The target was the tail assembly chaperone of Bifidobacterium pseudolongum: MTAKQTATVFDQDKPKTITSCGVKVTLSPAVFDDWRIVEMIADMQDGDNTSPQLLVRFLRTLLGRDQYERAMRELEEEDGRLPVETVTGFLTGLMEGIDPNS

The starting antibody Fv, with its heavy (HC) and light (LC) chains each numbered sequentially: VH: QVQLVQSGAEVKKPGASVKVSCKAFGYNFLLYNIHWVRQAPGQGLEWVGWILPLNGKTRYAQKFQGRVTMTRDTSISTAYMELSRLRSDDTAVYYCARLPSIPPPFRLAYWGQGTMVTVSS VL: DIQMTQSPSSVSASVGDRVTIACQASQSISSNLNWYQQRPGKAPQLLIYKASSLHSGVPSRFSGSGSGTDFTLTINSLQPEDFATYYCQQSNRYPFTFGGGTKLEIK

Every structure and binding effect here was computed, so treat them as plausible guesses rather than measurements.

The first variant, HC N28T/G56D, changed two residues with no lasting target contact. It was predicted to bind better and became the template. The pose shifted, with HC Thr28 grazing target Val9 and Ile98 through Pro100, while HC Asp56 stayed out of contact. Such light touches did not explain the gain.

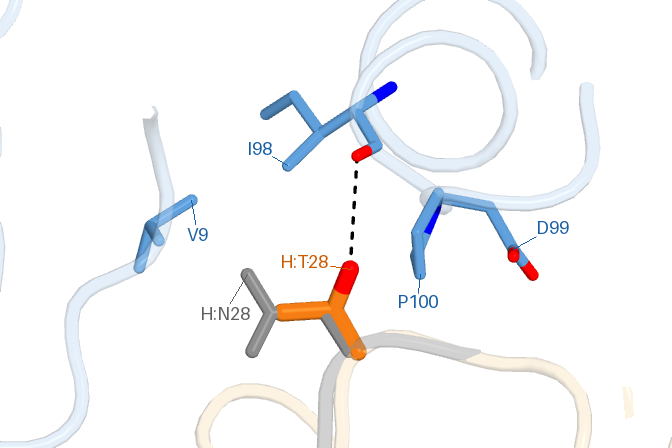
HC N28T near target Val9, Ile98, Asp99 and Pro100, with the old side chain gray, the new one orange and the target blue. Here and below, any dashes link polar atoms that lie close in one sampled model; the text counts only contacts that most of the models share.

HC L30T replaced a leucine resting on target Ala7. Predicted binding was essentially unchanged, and the template stayed. Threonine only brushed target Gln5, suggesting that the leucine's contact was worth little.

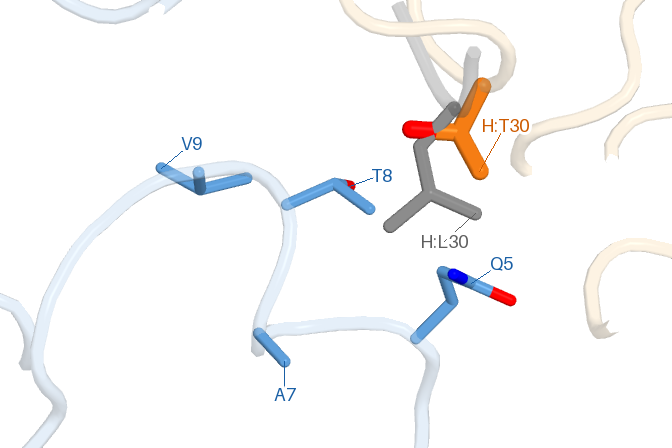
HC L30T beside target Gln5 and Ala7.

In HC T28M/L31A/L54Y, the lightly engaged threonine changed along with two leucines: HC Leu31, against target Met95, and HC Leu54, against target Val38 and Ile41. The variant ranked worse. In a shifted pose, methionine reached target Thr6, alanine met Val38 and Ile41, and tyrosine met Trp35 and Val38. Losing the hydrophobic contact with target Met95 may have outweighed these additions.

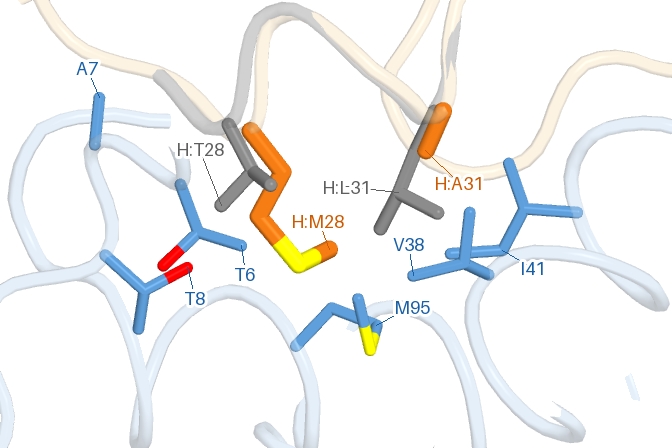
HC L31A and T28M with target Thr6, Val38, Ile41 and Met95.

HC L31E/L54I/K57R altered the same leucines and a lysine salt-bridged to target Asp46. The modelled interface deteriorated. Arginine paired with both target Asp43 and Asp46, but the pose moved and HC positions 31 and 54 lost target Met95 and Ile41, respectively. A charged glutamate probably suited the nonpolar patch poorly.

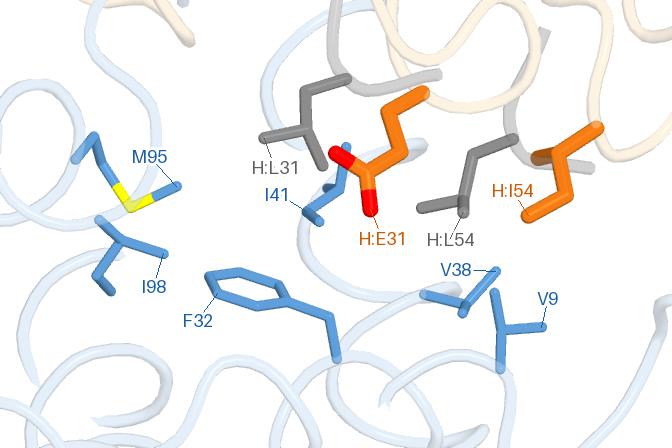
HC L31E and L54I with target Phe32, Val38, Ile41 and Met95.

HC N33A trimmed an asparagine that lay against target Gln45 and hydrogen-bonded to it. This was predicted to improve binding and was carried forward. Alanine kept the bond made through its own backbone, while HC Leu99, Ile102 and Phe106 gained contacts with target Gln45, Ile41 and Thr50. The smaller side chain may have let CDR-H3 settle more closely.

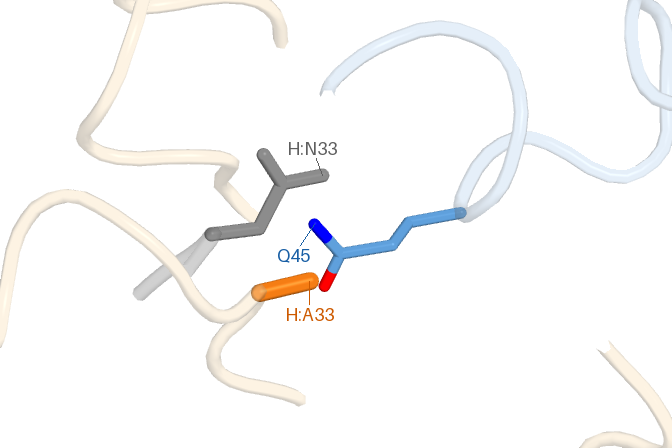
HC N33A next to target Gln45.

Next came HC Y27H/T28Y/S101H. In the template, the tyrosine skimmed target Asp99 and Asn101, the threonine hydrogen-bonded to Asp99, and the serine touched Thr92. The variant ranked far worse. HC His27 met target Pro100 and Asn101, HC Tyr28 traded the Asp99 bonds for target Val9, Phe32 and Pro100, and HC His101 reached target Glu96. Added bulk may have driven the accompanying change of pose.

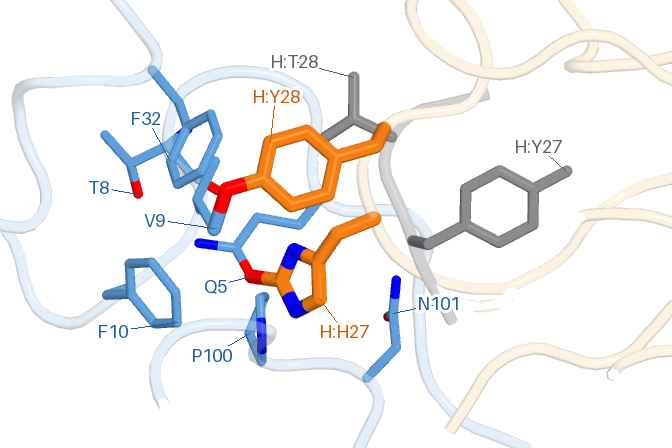
HC T28Y and Y27H with target Val9, Phe32, Pro100 and Asn101.

HC K57R/P100Y/P103Q replaced the lysine paired with target Asp46 and two CDR-H3 prolines, one grazing target Glu96 and the other lying on Leu91. The modelled interface improved, making this the template. Arginine bridged target Asp43 and Asp46, tyrosine leaned on Thr92, and glutamine hydrogen-bonded to Thr92 and the Thr88 backbone. The added polar pairings plausibly helped, though no single mutation could be credited.

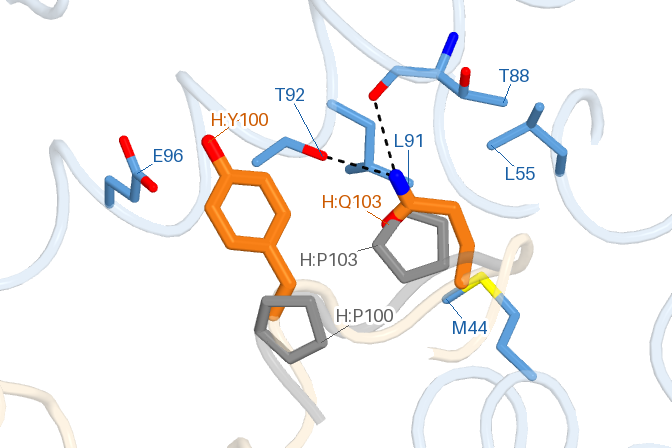
HC P103Q and P100Y with target Thr88, Leu91, Thr92 and Glu96.

LC Y94S removed a ring that covered target Asp46 and hydrogen-bonded to the Gln45 backbone. It ranked about the same and was not kept. Serine scarcely reached target Asp46, but the pose adjusted, and new CDR-H1 contacts with target Thr8 and Val9 may have compensated.

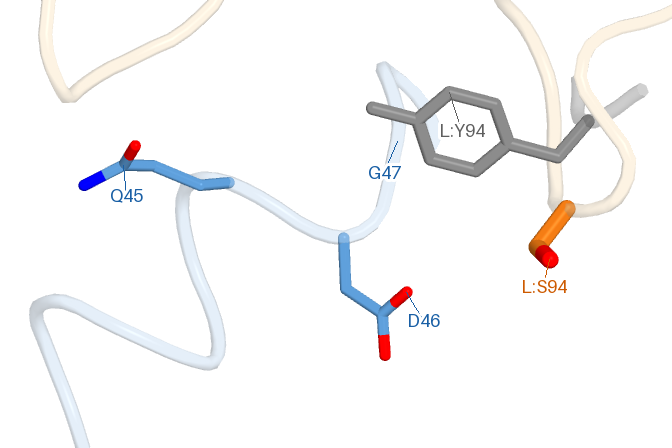
LC Y94S beside target Gln45, Asp46 and Gly47.

HC N55S/Q103M/F106L changed an asparagine on target Val38, the glutamine bonded to Thr88 and Thr92, and a phenylalanine on Gln45 and Gly47. Together they were predicted to impair binding. Leucine kept the phenylalanine's partners and added target Asp48, while serine made only glancing contact. Methionine retained target Leu91 but lacked the glutamine's hydrogen bonds, one likely cost.

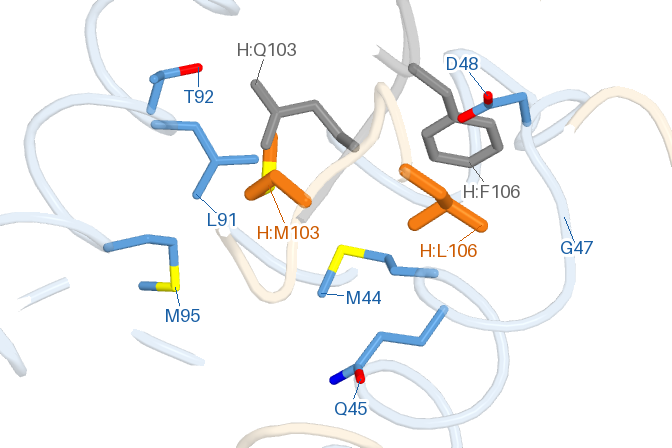
HC Q103M and F106L with target Gln45, Asp48, Leu91 and Thr92.

HC T28N/R57K with LC S91G replaced a threonine on target Phe10, the arginine spanning target Ala42, Asp43 and Asp46, and a serine with no stable contact. This combination ranked worse. Asparagine bonded to the backbone of target Val9 and Ile98, and lysine kept both salt bridges but lost the arginine's packing. That loss may have mattered, as may the disappearance of the hydrogen bonds from HC Gln103.

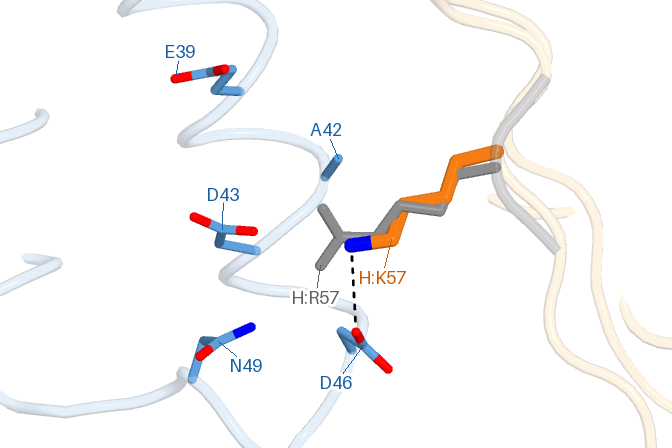
HC R57K facing target Ala42, Asp43 and Asp46.

HC T28N/N55V revisited the residues touching target Phe10 and Val38. Predicted binding held level, and the template remained. HC Asn28 made the same backbone bonds, and valine preserved the contact with target Val38. This hinted that the previous setback came from HC R57K or LC S91G.

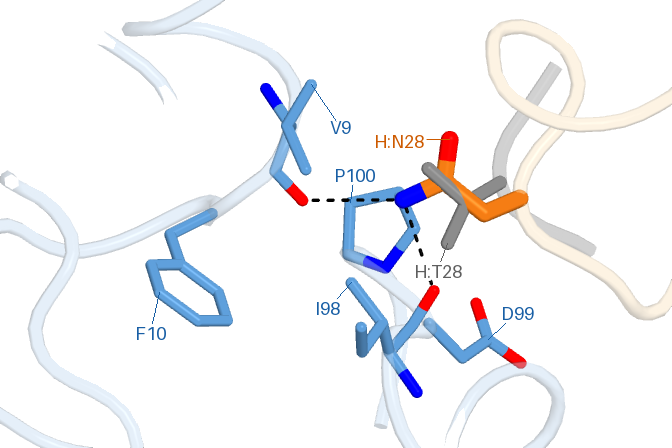
HC T28N with target Val9, Phe10 and Ile98.

HC G26H added a side chain where glycine had just reached target Asp99. The modelled interface was neither better nor worse, so glycine stayed. Histidine merely brushed target Asp99 and Ser102, apparently too peripheral to matter.

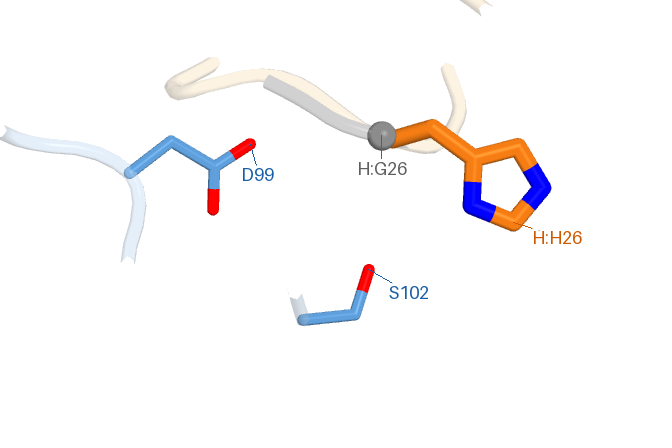
HC G26H near target Asp99 and Ser102.

HC L99S exchanged a CDR-H3 leucine in faint contact with target Gln45. The variant was predicted to bind worse. Serine made no lasting contact, HC Arg59 lost its salt bridge to target Asp48, and HC Phe106 left target Gly47. The leucine may therefore have been supporting other interface residues.

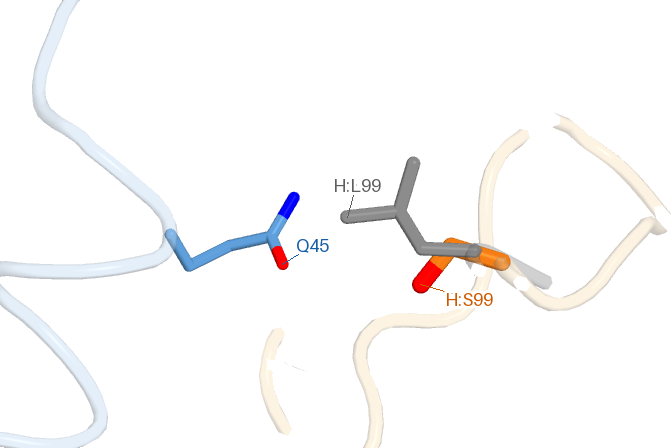
HC L99S near target Gln45.

HC L31V/Y32F/I102T involved the leucine against target Phe10, Phe32 and Met95, a tyrosine skimming Gln45, Met95 and Glu96, and an isoleucine nestled among Met44, Gln45, Phe58 and Met95. The modelled interface deteriorated. In a shifted pose, valine and phenylalanine both touched target Met95, but threonine kept only Gln45. Smaller residues at HC positions 31 and 102 probably left the hydrophobic surface poorly covered.

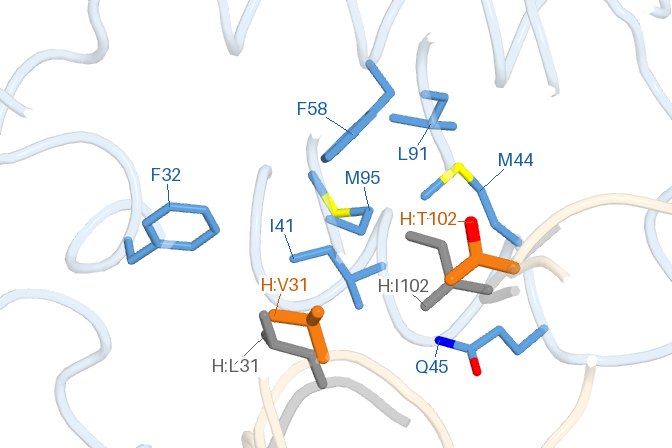
HC L31V and I102T with target Phe32, Met44, Gln45, Phe58 and Met95.

HC L31K/Q103P swapped that same leucine and the glutamine bonded to target Thr88 and Thr92. The pair was predicted to impair binding. Lysine gained a salt bridge to target Asp99 but left both phenylalanines, while proline touched target Thr88 and Leu91 without hydrogen bonding. Either loss could have outweighed the new charge pair.

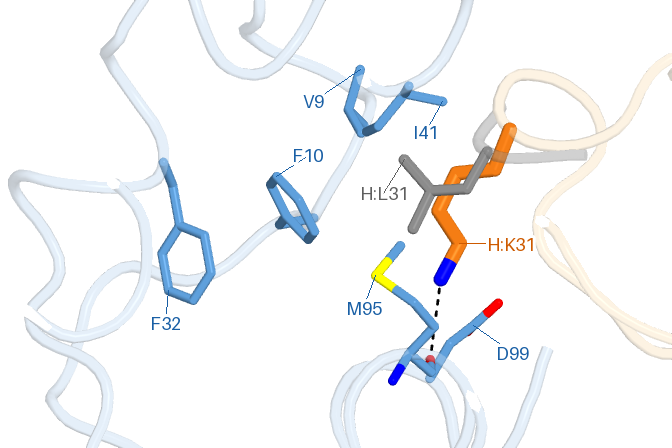
HC L31K with target Phe10, Phe32, Met95 and Asp99.

HC S101N enlarged a serine lying against target Thr92. It ranked worse. Asparagine hydrogen-bonded to that threonine, but HC Tyr100 lost its contact there, suggesting that the two neighbours competed for space.

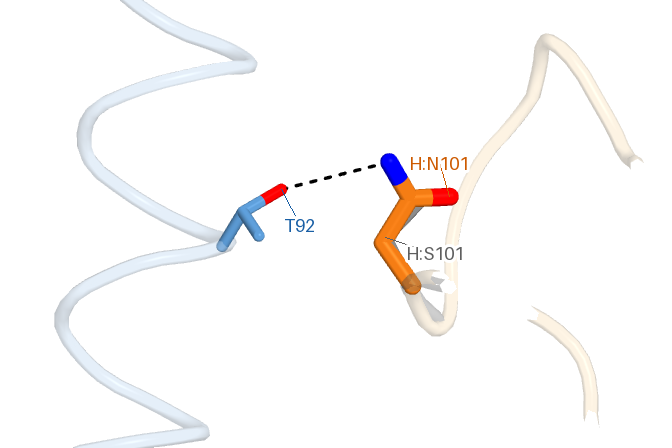
HC S101N beside target Thr92.

HC Y32A/F106Q removed two aromatic rings, one skimming target Gln45, Met95 and Glu96, the other resting on Gln45 and Gly47. This variant was predicted to bind far worse. Glutamine bonded to the backbone of target Met44, Gln45 and Gly47, and alanine hardly reached Gln45. Meanwhile, HC Leu31, Arg59 and Tyr100 lost target Met95, Asp48 and Thr92, respectively, so one or both rings may have braced the wider interface.

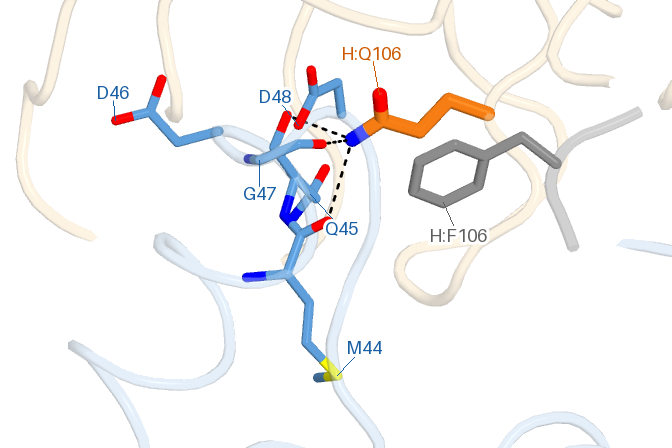
HC F106Q with target Met44, Gln45 and Gly47.

The best design overall was the seventh variant, which had accumulated HC N28T/N33A/G56D/K57R/P100Y/P103Q. It ranked far better than the start, with a confidently predicted interface.

Its sequence was: VH: QVQLVQSGAEVKKPGASVKVSCKAFGYTFLLYAIHWVRQAPGQGLEWVGWILPLNDRTRYAQKFQGRVTMTRDTSISTAYMELSRLRSDDTAVYYCARLYSIQPPFRLAYWGQGTMVTVSS VL: DIQMTQSPSSVSASVGDRVTIACQASQSISSNLNWYQQRPGKAPQLLIYKASSLHSGVPSRFSGSGSGTDFTLTINSLQPEDFATYYCQQSNRYPFTFGGGTKLEIK

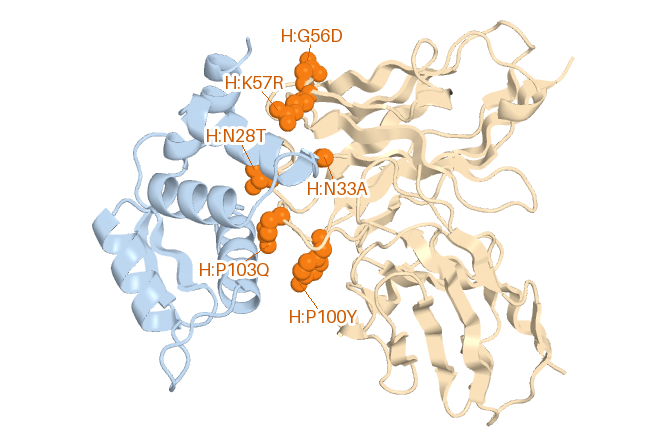
The final complex, with the target pale blue, the binder pale orange and the side chains that differ from the start as orange spheres.

Against this target, the predictions favored hydrophobic anchors flanked by polar pairings. HC Leu31 covered target Phe10, Phe32 and Met95, HC Ile102 sat against target Met44, Phe58 and Met95, and HC Leu54 met target Val38 and Ile41. Target Gln45 was held by HC Phe106 and by the backbones of HC positions 31 and 33, with a small alanine preferred at the latter. The acidic target residues Asp43, Asp46 and Asp48 were matched by HC Arg57 and Arg59, while target Thr88 and Thr92 found a hydrogen-bonding partner in HC Gln103.

The predictions argued against shrinking or charging HC Leu31, making HC Ile102 polar, giving up the bonds of HC Gln103, or removing the rings at HC positions 32 and 106 together, though all of these lessons came from combined mutations. Single mutations favored leucine over serine at HC position 99 and serine over asparagine at HC position 101. HC positions 26 and 30 and LC position 94 tolerated the changes tried. In these models, an extra hydrogen bond or salt bridge seldom paid for lost packing.